Biochemist: The target is a GIY-YIG nuclease family protein from a Deltaproteobacteria bacterium.

Target sequence: MAQVILYQVINIDREEMFFGTTSVELEKEVERLSKLGANGPMKEWKKGDILQWRPLTEKIDENVAKTLHAEIQKKTPPNKFRVIQT

Starting nanobody, numbered sequentially like the target: EVQLLESGGGLVQPGGSLRLSCAASGRTDNILAMGWFRQAPGKGREFVATIFPETGRTYYGDSVKGRFTISRDNSKNTAYLQMNSLRAEDTAVYYCAAYVYERGPLGTYFLEQYWGQGTQVTVSS

Structure prediction before any mutation:
Amino acid sequence: MAQVILYQVINIDREEMFFGTTSVELEKEVERLSKLGANGPMKEWKKGDILQWRPLTEKIDENVAKTLHAEIQKKTPPNKFRVIQT
Amino acid sequence: EVQLLESGGGLVQPGGSLRLSCAASGRTDNILAMGWFRQAPGKGREFVATIFPETGRTYYGDSVKGRFTISRDNSKNTAYLQMNSLRAEDTAVYYCAAYVYERGPLGTYFLEQYWGQGTQVTVSS
């Protein structure tokens, strides 16, 4: 019965992005991630960087979201943006 | 772009069976998963089932486990939902959904969710 969204965070200035899942409001999730420091996906990002984030799904079953997360990480192109593995 | 066309809904007695179909067309080679959601009157949308075609993995909502089976024919890009042992509580509009990875702006990839228009399933004695 656990439901989460799959989301994306993009750093425009560094041309980097990552995916994640969360059960909380996305803005609060991004704030939490920004405070992880060296332990998080934003460890090399700077305060002035321009960020965008968006949900990729509605709230869905946690196992479906985890599987989608793994699948999209494998499909992400090596284009302009580097995908930080999470 | 992906288009989804559902069929197979109808009226059935409790204990009966129905098979729903969802035919995908358009850029179907980017579909990561297909699935079904349902919405009963006055309720929110409820997850029913999902299939991942690359691995064959399937997931089911707790209320349908053991009664419903999702499958897919990759050569036709069609997903099927076999619904057995139907109950009054299964009465809903059933929506096919697809999760498609797409190229976004700035050279990114992202995931989009596409929906069919829905098909009514009514279980009534």

Structural biologist: Every structure and effect on binding here comes from computation rather than experiment.

Biochemist: The first design makes the binder swaps Leu32→His, Phe52→Trp, Tyr59→Phe and Phe110→Tyr. On the target, the original residues touch, respectively, Lys75; Val64, Thr67, Leu68 and Glu71; Asn63, Val64 and Thr67; and Arg54. What happens?

Structural biologist: It is far less likely to bind, by the model. No reliable placement emerges, so contacts cannot single out a cause.

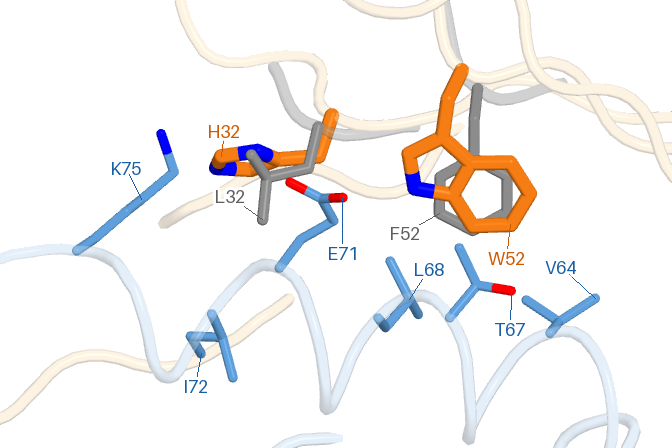
Phe52→Trp and Leu32→His near target Val64, Leu68 and Lys75, with old side chains gray, new ones orange and target residues blue. The close-ups each come from a single predicted structure, whose polar contacts are dashed; a bond that most other predictions lack is treated as absent in the text.

Biochemist: What about Glu54→Arg and Tyr59→Trp in CDR2? Glu54 grazes target Lys75, while Tyr59 hydrogen-bonds to target Thr67.

Structural biologist: This design is predicted to bind much more tightly and becomes the incumbent. The arginine forms a salt bridge with target Glu71, despite nearby Lys74, and Trp59 keeps the tyrosine's contacts. Removing a negative charge near Glu71 may help, though neither swap is tested alone.

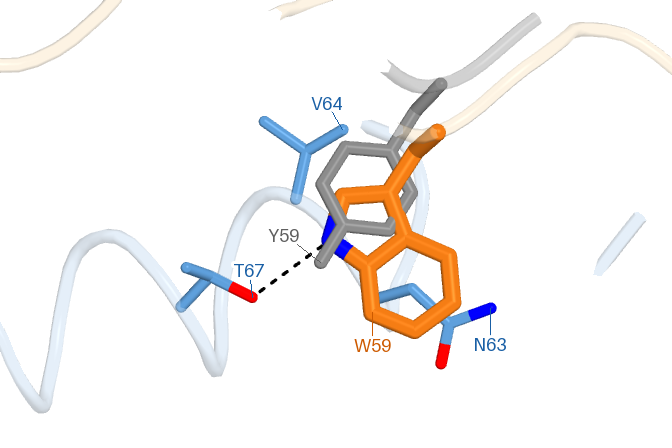
Tyr59→Trp beside target Asn63, Val64 and Thr67.

Biochemist: And Thr108→Ile with Tyr109→Trp in CDR3? Thr108 touches target Ile10 and Arg54; Tyr109's target partners include Gln8, Met17, Phe19 and Ile72.

Structural biologist: The pair is predicted to diminish binding. Ile108 reaches target Phe81, while Trp109 gains target Thr76 but gives up several contacts. Packing against target Glu71 also disappears, leaving the cause unclear.

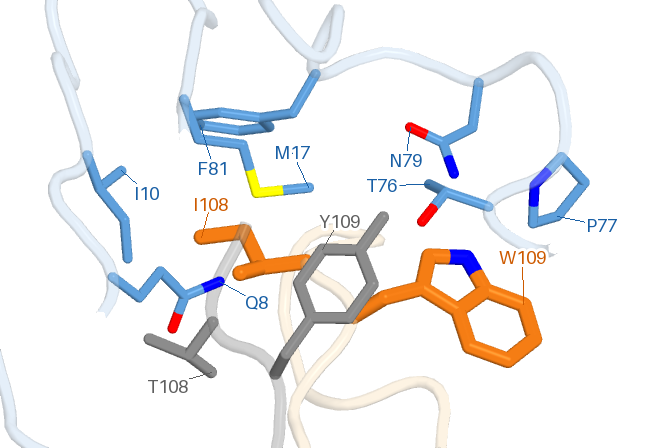
Tyr109→Trp and Thr108→Ile with target Gln8, Ile10, Thr76 and Phe81.

Biochemist: Binder Arg54 pairs with target Glu71, and Trp59 lies against target Asn63 and Val64. How do Arg54→Tyr and Trp59→Lys fare?

Structural biologist: They give a far poorer predicted binder, with no dependable structure. Losing both the salt bridge and the aromatic cover at 59 could be responsible.

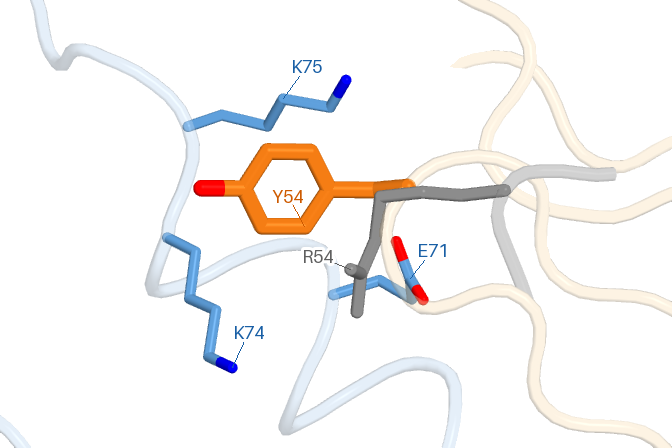
Binder Arg54→Tyr near target Glu71, Lys74 and Lys75.

Biochemist: What of Tyr99→Gln and Arg103→His? Tyr99 meets target Leu68, and Arg103 meets target Thr76 and Pro78.

Structural biologist: That design is predicted to bind more weakly. Gln99 still touches Leu68, but His103 keeps only Pro78, and binder Phe52 leaves target Val64. Polar glutamine probably suits the leucine less than a ring does.

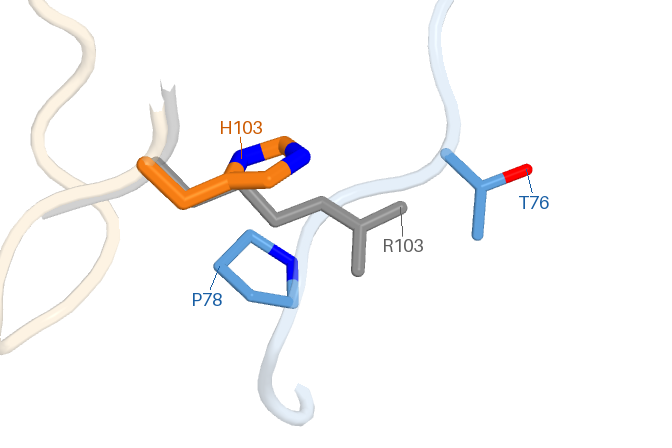
Arg103→His beside target Thr76 and Pro78.

Biochemist: Suppose Thr108→Ile comes with Phe110→Gly. Both old residues touch target Arg54, and Thr108 also touches target Ile10.

Structural biologist: Together they are predicted to boost binding, and both enter the incumbent. Ile108 nestles against target Ile10, Met17 and Phe81, while Gly110 makes only glancing contact. Isoleucine suits that hydrophobic patch, and glycine may let the loop settle. The binder's framework also regains a salt bridge, from Arg45 to target Glu58.

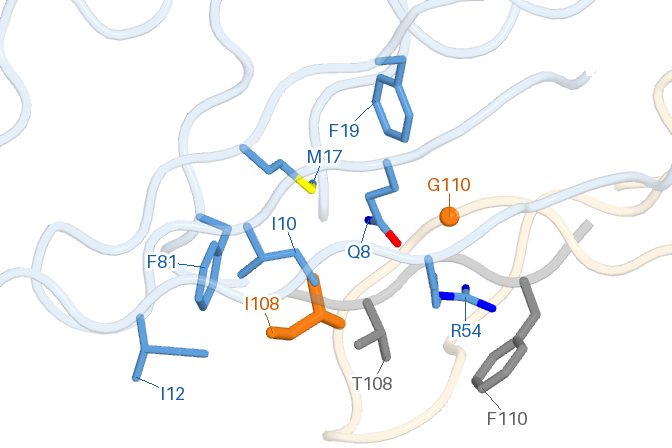
Thr108→Ile and Phe110→Gly with target Ile10, Met17, Arg54 and Phe81.

Biochemist: Then Pro105→Val and Ile108→Leu? Pro105 rests on target Arg54, and Ile108 on that patch.

Structural biologist: The combination is predicted to be harmful. Val105 adds target Ile10, but Leu108 loses target Met17. The patch may prefer isoleucine's branching, or the loop may need proline's stiffness.

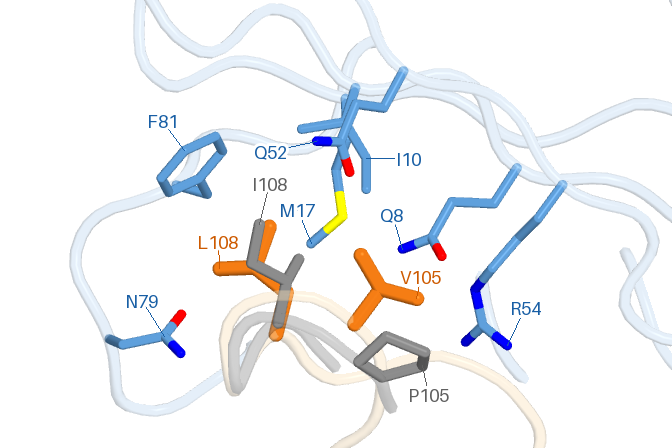
Ile108→Leu and Pro105→Val near target Ile10, Met17, Arg54 and Phe81.

Biochemist: Phe52 covers target Val64, Thr67 and Leu68, and Leu111 touches target Leu56 and Leu68. What do Phe52→Tyr and Leu111→Ser do?

Structural biologist: By the model, they make binding far less likely. The complex cannot be placed with confidence, but both swaps add hydroxyls at largely hydrophobic contacts, which is plausibly costly.

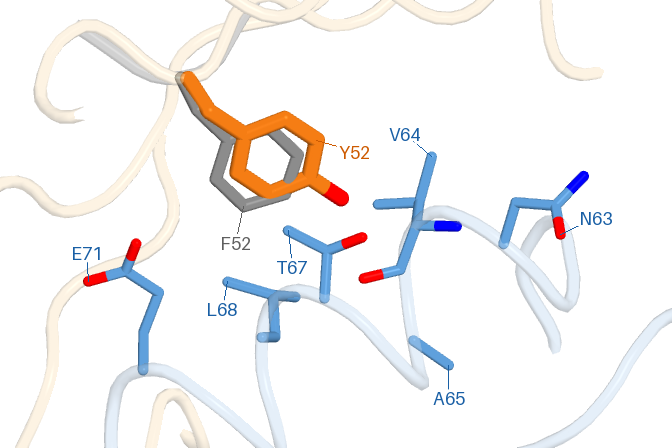
Phe52→Tyr, laid onto the earlier design's pose, near target Val64, Thr67 and Leu68.

Biochemist: Consider Pro53→Val, Tyr101→Phe, Tyr109→Trp and Glu112→Thr. Pro53 has no lasting partner. On the target, Tyr101 touches Ile72 and Lys75, Tyr109 touches Gln8 and Pro78, and Glu112 pairs with Arg54.

Structural biologist: This is a better predicted binder, so all four carry forward. Phe101 adds target Thr76, and Trp109 lies on target Thr76 and Pro77, keeping its backbone hydrogen bond to Gln8. Val53 stays uninvolved and Thr112 loses the salt bridge, while binder Leu32 gains target Leu68 and Lys75. Added packing may outweigh the lost charge pair. Ile108 and Trp109 were unfavorable together earlier, so their surroundings seem to matter.

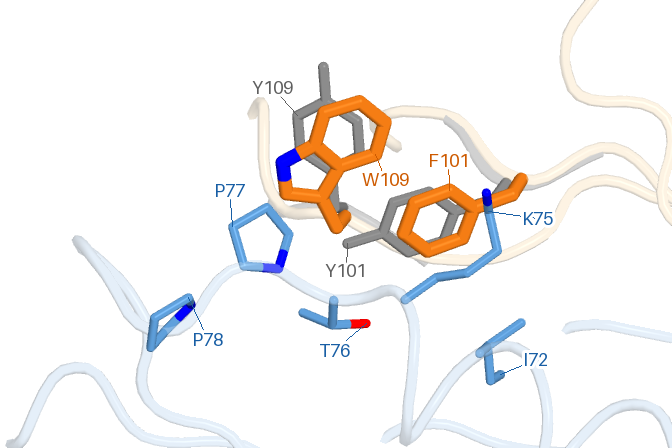
Tyr109→Trp and Tyr101→Phe with target Ile72, Lys75, Thr76 and Pro77.

Biochemist: How about Leu32→Tyr and Thr112→Val? Leu32, in CDR1, touches target Leu68 and Lys75; Thr112 brushes target Leu56.

Structural biologist: They are predicted to diminish binding sharply. Tyr32 hydrogen-bonds to Lys75 but trades Leu68 for target Glu71, and Val112 has no stable contact. A new hydrogen bond may not repay lost hydrophobic packing.

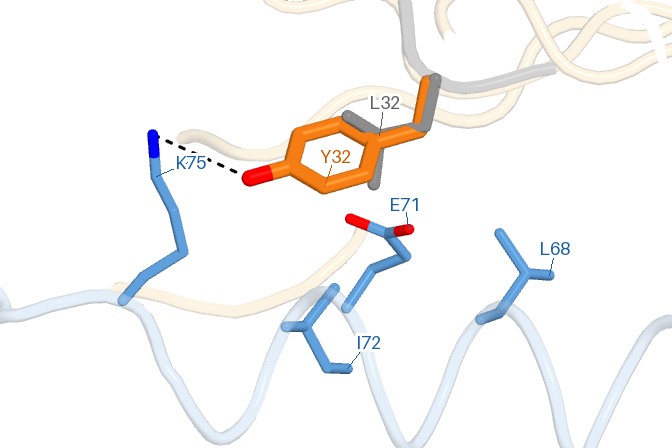
Leu32→Tyr beside target Leu68, Glu71 and Lys75.

Biochemist: Take Asp29→Ser, Trp59→Tyr, Arg103→Leu and Leu111→Val. Asp29 and Arg103 have no steady partners now; Trp59 touches target Asn63 and Val64, and Leu111 target Leu56 and Leu68.

Structural biologist: The set is predicted to be harmless, and the incumbent stays. Tyr59 adds a hydrogen bond to target Thr67, Val111 meets target Leu6, Leu56 and Ile72, and the other two remain unengaged. Conserving aromatic and aliphatic character probably preserves the fit.

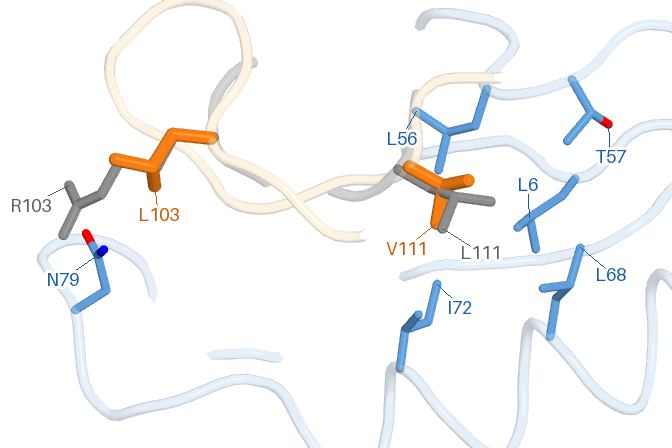
Leu111→Val and Arg103→Leu with target Leu6, Leu56, Leu68 and Ile72.

Biochemist: And Asn30→Tyr with Arg54→Gln? Asn30 skims target Lys75, and binder Arg54 bridges to target Glu71.

Structural biologist: Predicted binding is about the same, so neither is kept. Tyr30 finds no regular partner and Gln54 only grazes Lys75, suggesting that the salt bridge is dispensable.

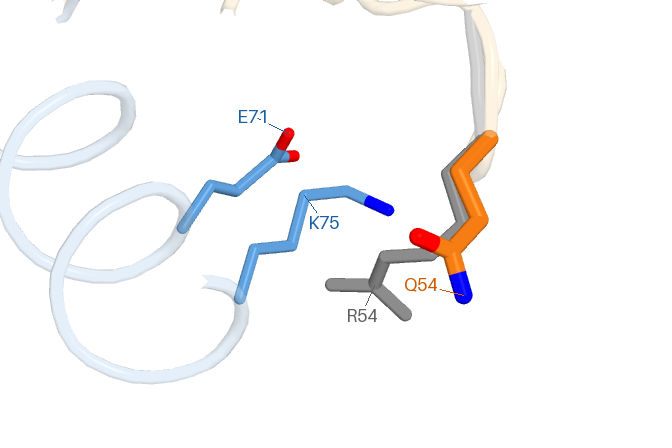
Binder Arg54→Gln near target Glu71 and Lys75.

Biochemist: What if that bridging residue changes by Arg54→Glu, alongside Gly104→Glu? Gly104 lightly touches the target's own Arg54.

Structural biologist: The design is predicted to bind more weakly. Yet Glu54 pairs with target Lys75, and Glu104 lies against target Arg54, so the contacts don't explain it. An acid near target Glu71, or lost glycine flexibility, might.

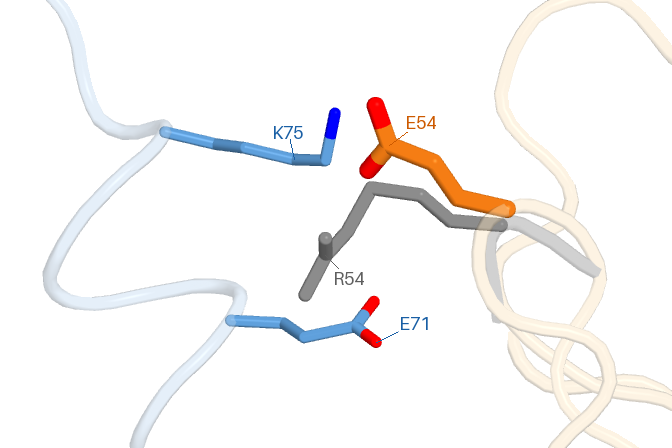
Binder Arg54→Glu near target Glu71 and Lys75.

Biochemist: What follows from Phe52→Leu and Thr112→Tyr? Phe52 spans target Val64, Thr67 and Leu68, while Thr112 just reaches target Leu56.

Structural biologist: A much poorer predicted binder. Tyr112 gains target Arg54, but Leu52 holds only Thr67, and binder Leu32 and Phe47 lose their contacts with Leu68 and Val64. The phenyl ring may anchor this whole region.

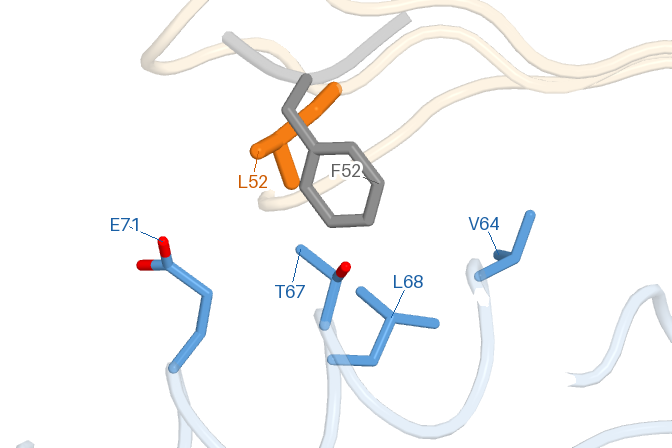
Phe52→Leu against target Val64, Thr67 and Leu68.

Biochemist: Another design combines Leu32→Pro, Phe52→Asp, Tyr99→Phe and Leu111→Gly. All four old residues touch target Leu68, among others.

Structural biologist: It is predicted to bind far more weakly. Pro32 keeps Leu68, Phe99 adds target Leu6 and Leu56, and Gly111's backbone hydrogen-bonds to target Arg54. However, packing from 52 and 111 vanishes, and Asp52 approaches the like charge of target Glu71, probably overwhelming any gains.

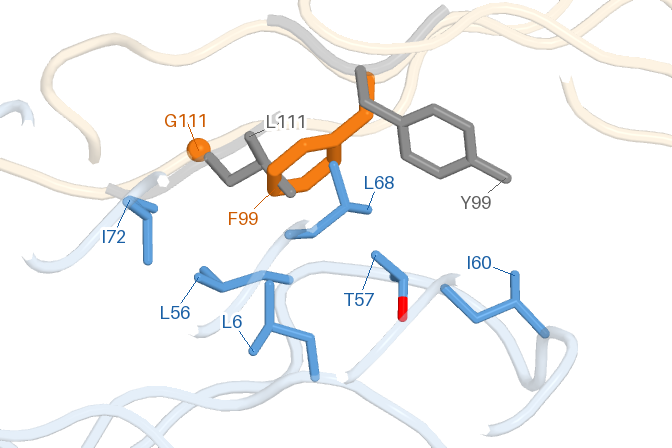
Tyr99→Phe and Leu111→Gly with target Leu6, Leu56, Thr57 and Leu68.

Biochemist: How do Trp59→Tyr and Ile108→Val compare with the incumbent? Trp59 sits on target Asn63 and Val64, and Ile108 on target Ile10, Met17 and Phe81.

Structural biologist: They are predicted to be harmless, without displacing it. All those contacts persist, and Tyr59 hydrogen-bonds to target Thr67. Valine branches close to the backbone like isoleucine, which may explain its fit.

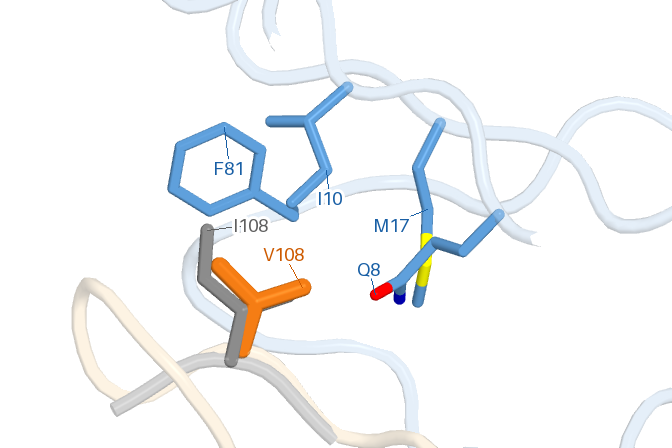
Ile108→Val against target Ile10, Met17 and Phe81.

Biochemist: And Arg57→Ala with Tyr99→Asp? Arg57 brushes target Thr67, while Tyr99 contacts target Thr57, Ile60 and Leu68.

Structural biologist: This design is less likely to bind, by the model. Ala57 has no steady contact, Asp99 retains only Leu68, and binder Leu111 loses that leucine. A short, charged side chain probably fills this mostly hydrophobic site poorly.

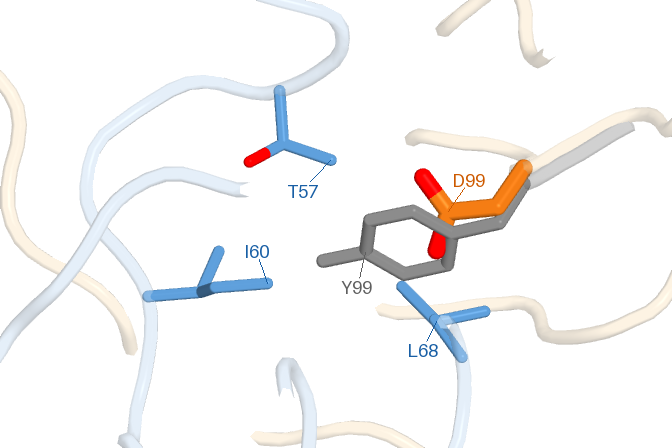
Tyr99→Asp near target Thr57, Ile60 and Leu68.

Biochemist: Which design comes out best overall?

Structural biologist: The one carrying Pro53→Val, Glu54→Arg, Tyr59→Trp, Tyr101→Phe, Thr108→Ile, Tyr109→Trp, Phe110→Gly and Glu112→Thr. It is predicted to bind much more tightly than the start, with a confidently modelled interface.

Its sequence: EVQLLESGGGLVQPGGSLRLSCAASGRTDNILAMGWFRQAPGKGREFVATIFVRTGRTWYGDSVKGRFTISRDNSKNTAYLQMNSLRAEDTAVYYCAAYVFERGPLGIWGLTQYWGQGTQVTVSS

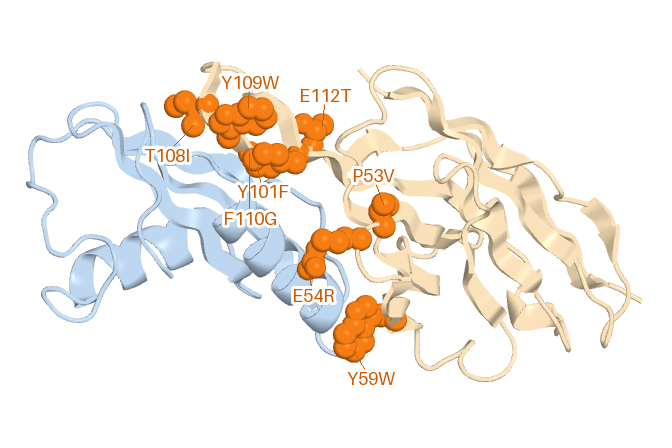
The final complex, with the target pale blue, the binder pale orange and side chains that differ from the start as orange spheres.

Biochemist: So what does this target want from a binder?

Structural biologist: The predictions favor hydrophobic cover of the target helix from Val64 to Lys75, especially Leu68. The binder supplies it through Leu32, Phe52, aromatics at 59, 99 and 101, and leucine or valine at 111. Isoleucine or valine at 108 suits target Ile10, Met17 and Phe81, and Trp109, alongside Gly110, covers target Thr76 and Pro77. Framework Phe37, Phe47 and Arg45 add packing and a salt bridge. At binder position 54, arginine or glutamine appears adequate.

Because the swaps come in groups, individual preferences remain inferences. Still, the predictions favor keeping Leu32 and Phe52, and avoiding acids at 54 and 99, lysine at 59, and tiny or polar residues at 111.